The target is a GDSL-like lipase/acylhydrolase family protein from Marinirhabdus gelatinilytica.

Target sequence: MHKLDSKIWDKMILQENGQHAFENPREALASFNTYKAYFEGKPTQVYIFMTWAYEGHPEMTGALDSLYTQAAMENGLTKLPVGLGWRDVMATNPPFELLSADGVHPSMHGTYFSAAMLFEMISGQVVTNNPYTTPLNEEDAEVLKEFAHQAVLEHFN

Starting nanobody, numbered sequentially along the chain: EVQLVESGGGLVQTGGSLRLSCTASGSDANLFAAGWYRQVPGTQYELVAGILESGVAYYEDSVKGRFTISRDNAKNTLYLQMNSLKPEDTGMYYCAGYSRSTRQQSWGQGTQVTVSS

The predicted pose of the binder on its target:
């Protein structure tokens, strides 16, 4: 949080490395508690970004959900349950991959889906009304926007 | 739980048509996403076509223009119209549906489609 004091941010999204959060949940929780102290008394609305399970590790979704739920509750923060939305999409065995070839980082589809969820949760606007589809083809973008909207309804608030 | 029952498979000549049906029943039969998958035994399932509750549909490239997926949400029934069938379309076709209440995908038992030359 080195130079954040020189600016006033309307909204802030905090994220921990997904592997570190999964393997060292107590350390990740301590990191979030440190950020709470920095933002105390500021007008900034603070979110914590729950990430997704890695290839071959579906158990990470539940573990990350538990961690981010606890972090949100202890610090009065808002959890962005992107990893739960990823689970919803992947449960249908879709023709596209949300993970890139390394099995950890998002593909173009994973990035688009995550952004679609963030758009709706942060802006409050229904993402299926947003016509932006680039760089995906229109078919894939429409599918992912519908899943994103559903995931926001089911997992956010 | 949701139960899915497929019908409409059979033997057809190259260039022919079949219409598959899948009816969902049970306490969670209101499916957000549904689709048809196919498998030659000993291989992985391939998505053939999917459709969302909204009516948004998507297809595997090899079937675009030949197959049409549709659904009747009031009847909890999913359809696959298969036209211009080819021998490579032969396989076991499974209906699958993603229930918003369980957040799980359920599978039918499958119906065989065989396309002869």
């Amino acid at each position: 949080m080195h130079k954040l004091d020189s600016k006033i941010w309307d909204k802030m999204i905090l994220q921990e490395n997904g592997q570190h959060a999964f393997e060292n949940p107590r350390e990740a929780l301590a990191s979030f508690n440190t950020y709470k102290a920095y933002f105390e008394g500021k007008p900034t609305q603070v979110y914590i970004f729950m990430t997704w399970a890695y290839e071959g590790h579906p158990e990470m979704t539940g573990a990350l959900d538990s961690l981010y739920t606890q972090a949100a509750m202890e610090n009065g923060l808002t959890k962005l349950p992107v990893g739960l939305g990823w689970r919803d999409v992947m449960a249908t065995n879709p023709p596209f991959e949300l993970l890139s070839a390394d099995g950890v980082h998002p593909s173009m589809h994973g990035t688009y889906f995550s952004a679609a969820m963030l758009f709706e949760m942060i802006s409050g606007q229904v993402v299926t009304n947003n016509p932006y589809t680039t760089p995906l083809n229109e078919e894939d973008a429409e599918v992912l926007k519908e899943f994103a909207h559903q995931a926001v309804l089911e997992h956010f608030n | 739980e949701v139960q899915l029952v497929e019908s409409g498979g059979g033997l057809v000549q190259t260039g022919g048509s079949l219409r598959l049906s899948c009816t969902a029943s049970g306490s969670d039969a209101n499916l957000f996403a549904a689709g048809w998958y196919r498998q030659v035994p000993g291989t992985q399932y391939e998505l053939v076509a999917g459709i969302l509750e909204s009516g948004v549909a998507y297809y595997e490239d090899s079937v675009k223009g030949r197959f049409t997926i549709s659904r009747d949400n009031a009847k909890n029934t999913l359809y696959l119209q298969m036209n211009s069938l080819k021998p490579e379309d032969t396989g076991m076709y499974y209906c699958a549906g993603y229930s918003r209440s369980t957040r799980q995908q359920s599978w039918g038992q499958g119906t065989q489609v065989t396309v002869s030359s």

All structures and binding outcomes here are computational estimates, and none has been measured.

Problem 1. In the binder's CDR3, R103 touches target H155 and lies near the like-charged target R87, while Q105 rests on target T92. How does a round with R103Y and Q105K fare?

Solution. Predicted binding is greatly reduced, so the starting design remains the incumbent. The variant cannot be placed reliably on the target, leaving no contacts to show which substitution is responsible.

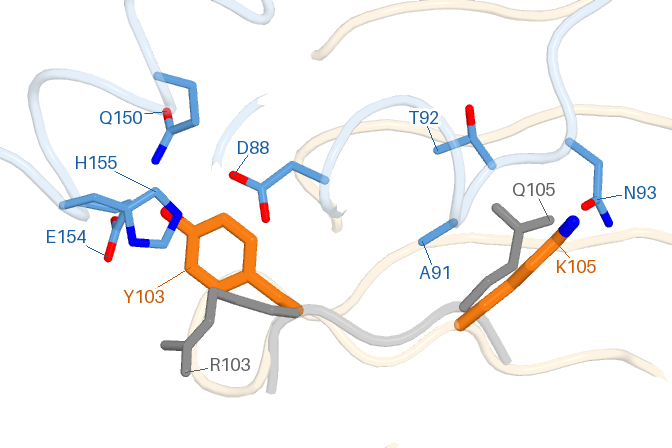
R103Y and Q105K overlaid on the earlier pose near target T92 and H155, with old side chains gray, new ones orange and target residues blue. These views use one predicted model apiece and draw its polar contacts as dashes; only those that persist from model to model count as bonds in the text.

Problem 2. Binder R100 packs against and hydrogen-bonds to target Q150, while its CDR3 neighbor S101 has no steady contact. What do R100A and S101R do?

Solution. Predicted affinity is higher, and both are carried forward. Each new residue touches target E154, although binder S54 loses its hydrogen bond to target E146. Less bulk at 100 may help, as may positive charge near the glutamate, but the effects cannot be separated.

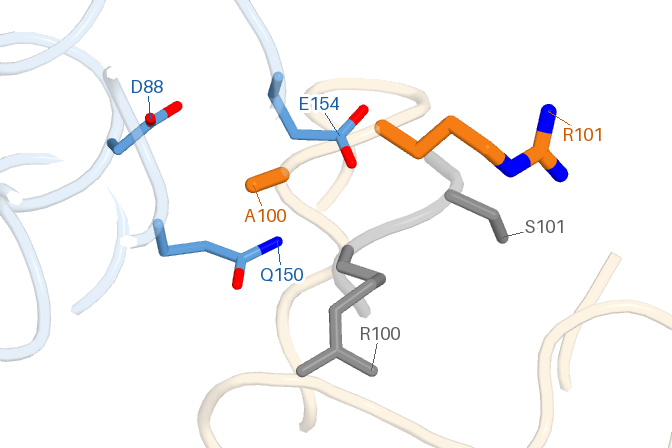
R100A and S101R with target D88, Q150 and E154.

Problem 3. Binder Y58, in CDR2, lies against target P94, P95 and V143. What follows from Y58R?

Solution. It is predicted to impair binding severely and is dropped. The arginine touches target P95, F96, E139 and V143 and forms a salt bridge with D140, but binder Y37, L52 and V56 each lose packing. A charge pair apparently cannot replace an aromatic ring on this nonpolar patch.

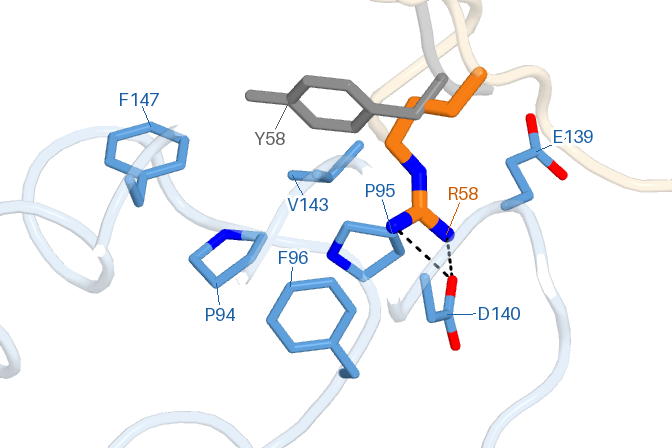
Y58R with target P94, P95, D140 and V143.

Problem 4. Binder E53, in CDR2, makes no steady contact with the target. Does E53R matter?

Solution. Predicted binding is improved, giving a new incumbent. R53 forms a salt bridge with target E154, and packs on target Q150 while bonding to it through backbone. Binder F32 also gains contacts with target D88, Q150 and A151. Reversing the charge probably suits the acidic E154 and helps seat neighboring CDR1.

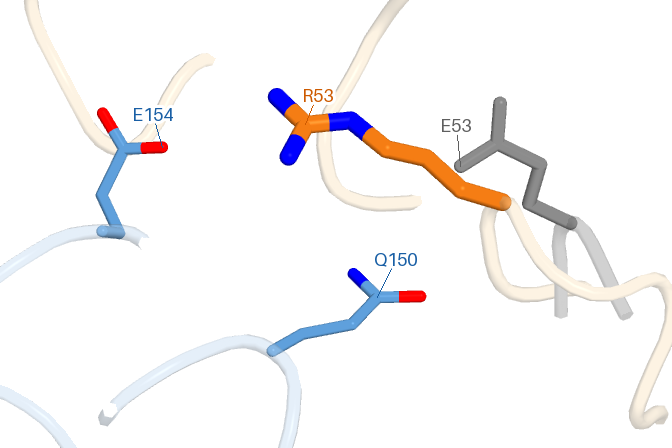
E53R with target Q150 and E154.

Problem 5. Binder Y58 now hydrogen-bonds to target T92 and covers P94, P95, V143 and F147. Binder Q105 bonds to the backbone of target A91. How do Y58W and Q105Y compare?

Solution. Predicted affinity is lower, and neither is kept. W58 covers the same patch but only packs against T92, and Y105 only packs against A91. Binder Y37 trades its bond to the T92 backbone for one to target N93. The larger rings may not repay the lost hydrogen bonds.

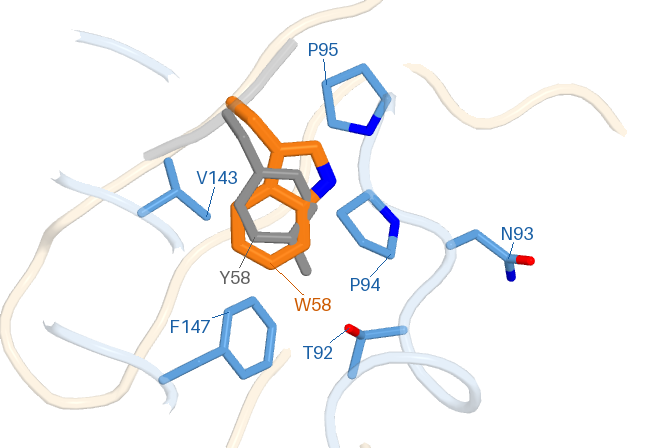
Y58W with target T92, P94, P95, V143 and F147.

Problem 6. In the binder's CDR2, L52 sits against target E146, F147 and Q150, while Y59 grazes target P95. What is the effect of L52G and Y59H?

Solution. By the model, this variant is far less likely to bind, and the incumbent stays. No dependable pose emerges. Glycine removes a well-packed side chain and loosens the backbone, a plausible cause, though Y59H may contribute.

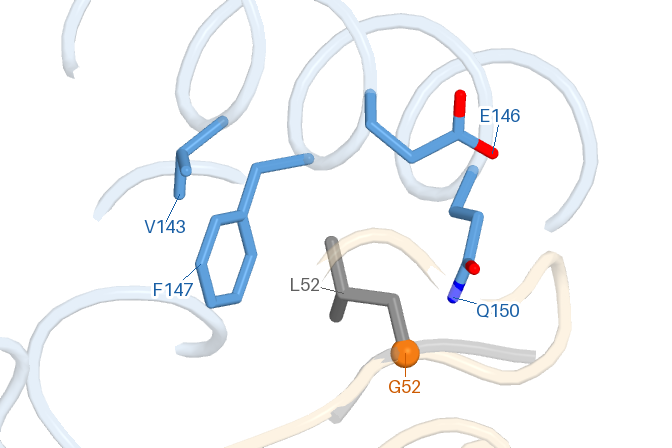
L52G overlaid on the earlier pose near target E146, F147 and Q150.

Problem 7. Binder A100 touches target E154. What happens with A100L?

Solution. Predicted binding is sharply reduced, so alanine stays. Leucine reaches target D88 and Q150 as well as E154, but binder F32 loses its packing on target D88 and A151 and its backbone hydrogen bond to Q150. The larger side chain seems to crowd F32 out of place.

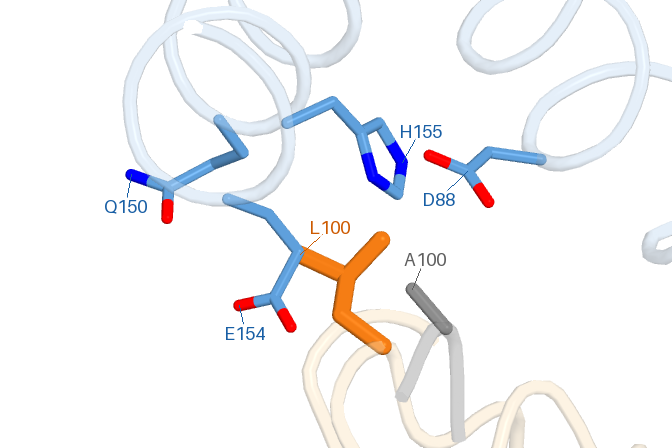
A100L with target D88, Q150 and E154.

Problem 8. Binder D28, in CDR1, has no steady contact, and binder R103 lies against the similarly charged target R87. How does a round with D28I and R103D turn out?

Solution. The pair is predicted to improve binding and joins the incumbent. D103 forms a salt bridge with R87, which also gains a hydrogen bond from binder Y98. I28 still has no steady partner. Turning repulsion into attraction is the likelier explanation, although neither substitution is tested alone.

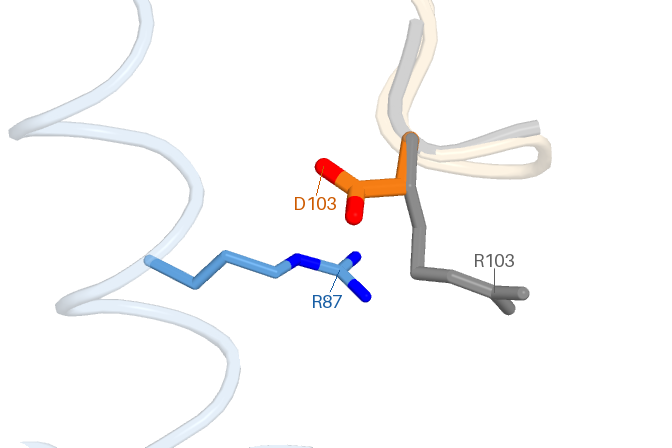
R103D with target R87.

Problem 9. Binder Y98, in CDR3, hydrogen-bonds to target R87 and D88 and packs against D88, A91 and T92. Binder Y59 only brushes target P95. What comes of Y59L and Y98L?

Solution. Predicted affinity is much lower, and both are discarded. The model finds no trustworthy arrangement. Leucine lacks the ring and hydroxyl that Y98 uses on this helix, which probably matters more than the change at 59.

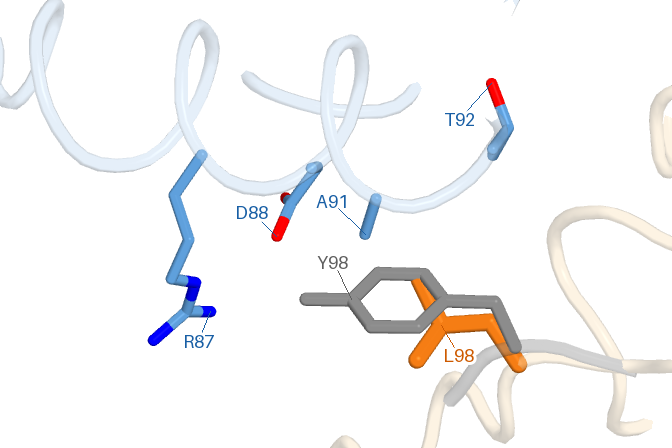
Y98L overlaid on the earlier pose near target R87, D88, A91 and T92.

Problem 10. Binder Y58 covers target P94, P95, V143 and F147, and binder Y98 engages target R87, D88, A91 and T92. What do Y58D and Y98N change?

Solution. They are predicted to impair binding greatly, so the incumbent stands. Without a reliable pose the cause is uncertain, but short polar side chains would presumably fill neither aromatic site.

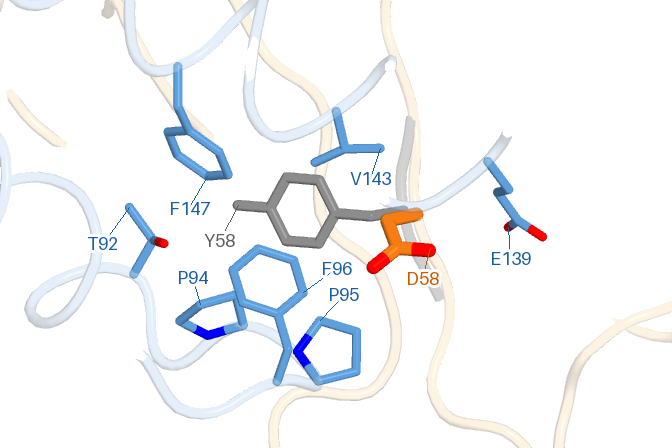
Y58D overlaid on the earlier pose near target P94, P95, V143 and F147.

Problem 11. Binder S54 hydrogen-bonds to target E146 and, through backbone, to Q150. Binder A100 has a backbone bond to target R87 and touches E154. How do S54H and A100Q fare?

Solution. Predicted binding is reduced, and neither is retained. H54 bonds to E146 and Q150, while Q100 adds a bond to target D88. However, binder F32 and R53 lose their backbone bonds to Q150, and binder L52 loses its packing there. Extra bulk at either site may disturb that fit.

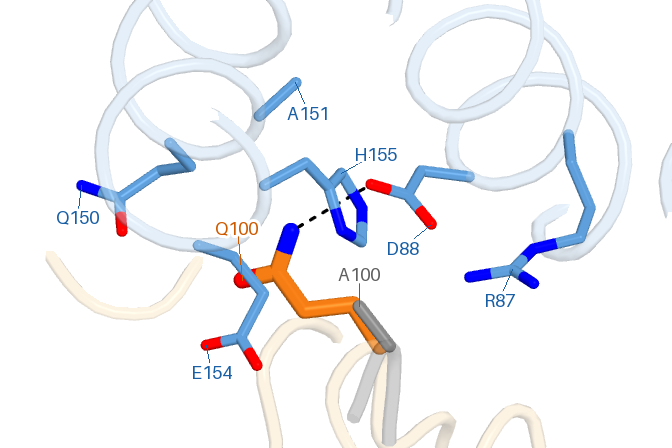
A100Q with target R87, D88, Q150 and E154.

Problem 12. Binder V56, in CDR2, rests on target V143 and E146, and binder A100 contacts target R87 and E154. What results from V56I with A100L?

Solution. The variant is much less likely to bind, by the model, and is set aside. I56 keeps valine's partners. L100 gains target D88 but loses the bond to R87, and binder F32 again loses its D88 packing and Q150 bond. The resemblance to A100L alone points to crowding by leucine.

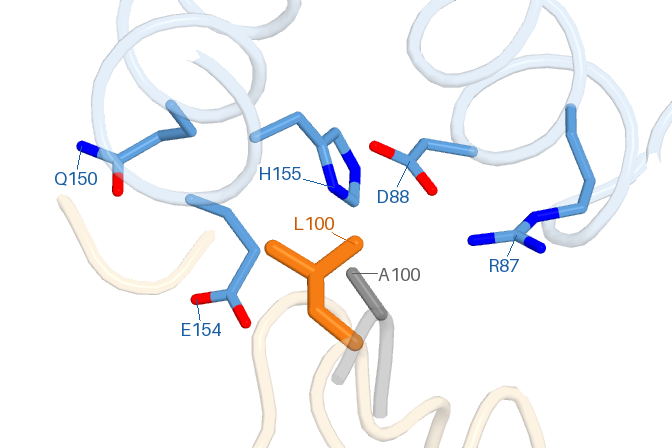
A100L with target R87, D88, Q150 and E154.

Problem 13. Binder Y58 spans target P94, P95, V143 and F147, with binder Y59 at the edge of P95. What is the outcome of Y58R and Y59S?

Solution. Predicted affinity is far lower, and both tyrosines stay. R58 forms salt bridges with target E139 and D140 but leaves the prolines, as does the binder's framework L47. S59 has no steady contact. As with Y58R alone, lost nonpolar packing appears to outweigh the added charge pairing.

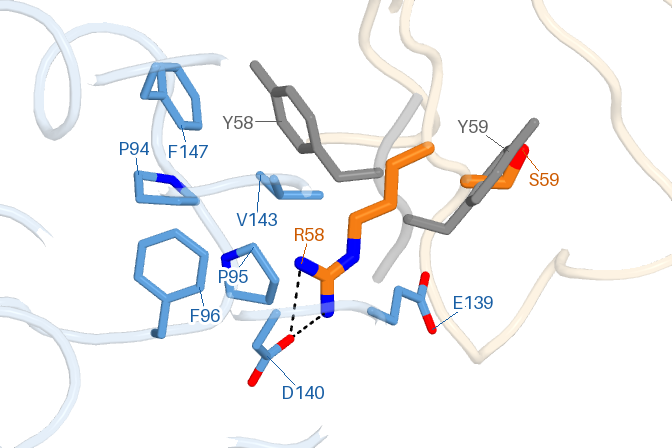
Y58R and Y59S with target P94, P95, E139 and D140.

Problem 14. Binder F32 nestles against target D88, F147, Q150 and A151, with a backbone bond to Q150. Binder A57, in CDR2, scarcely reaches target V143. What do F32Q and A57V do?

Solution. Predicted binding is strongly reduced, and the incumbent is unchanged. No credible pose is found. Losing the well-surrounded phenyl ring is the likelier cause, though A57V cannot be excluded.

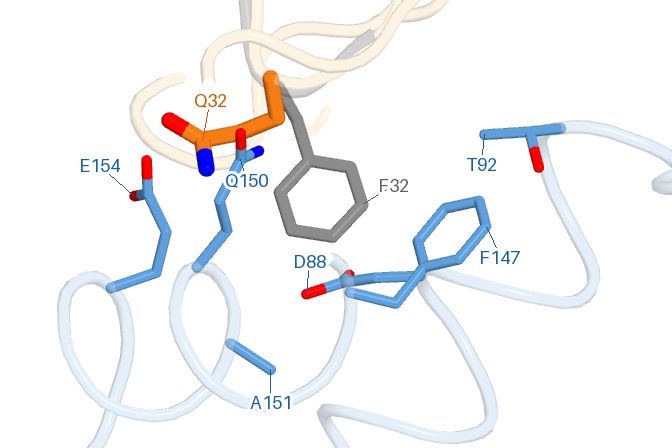
F32Q overlaid on the earlier pose near target D88, F147, Q150 and A151.

Problem 15. Binder F32 and Y98 both touch target D88. The former also meets target F147, Q150 and A151, and the latter target R87, A91 and T92. How does F32W with Y98N compare?

Solution. This pair is predicted to impair binding heavily and is not kept. W32 touches only D88 and T92, and N98 only bonds to the A91 backbone. Binder R101 gains a salt bridge with D88, but binder L52 and R53 lose contacts with Q150. Either substitution could be behind this apparent shift of the interface.

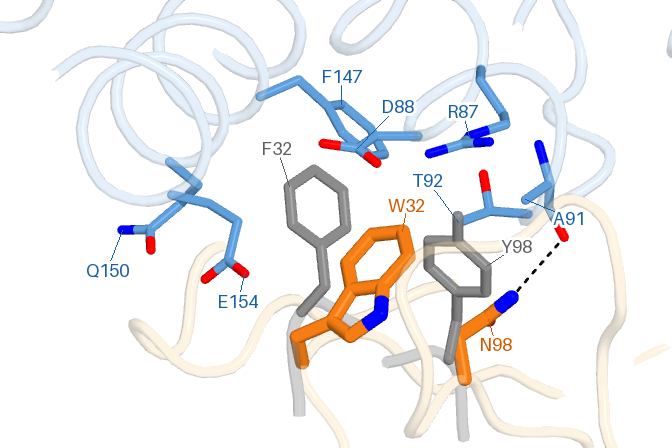
F32W and Y98N with target D88, A91, T92, F147 and Q150.

The best design carries D28I, E53R, R100A, S101R and R103D. Its interface is modelled with confidence, and its predicted binding is greatly improved over the start.

Final sequence: EVQLVESGGGLVQTGGSLRLSCTASGSIANLFAAGWYRQVPGTQYELVAGILRSGVAYYEDSVKGRFTISRDNAKNTLYLQMNSLKPEDTGMYYCAGYSARTDQQSWGQGTQVTVSS

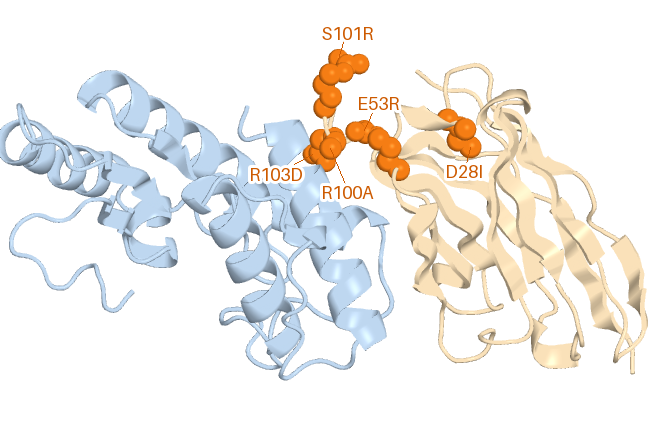
The final complex, with the target pale blue, the binder pale orange and side chains that differ from the start as orange spheres.

The predictions favor a binder that keeps its aromatic and nonpolar core. Binder F32 and L52 lie against target F147 and Q150, while binder Y58 and L47 cover target P94 and P95. Binder Y98 supplies a ring and hydrogen bonds at target R87 and D88, and binder Y37 holds target T92.

Around that core, they favor complementary charges: binder R53 facing target E154, binder D103 facing target R87, and the unvaried binder K64 facing target E139. Binder position 100 appears best kept small. They disfavor bulk there, a charged residue at binder position 58, and new salt bridges or hydrogen bonds that come at the cost of core packing or the backbone bonds to target Q150.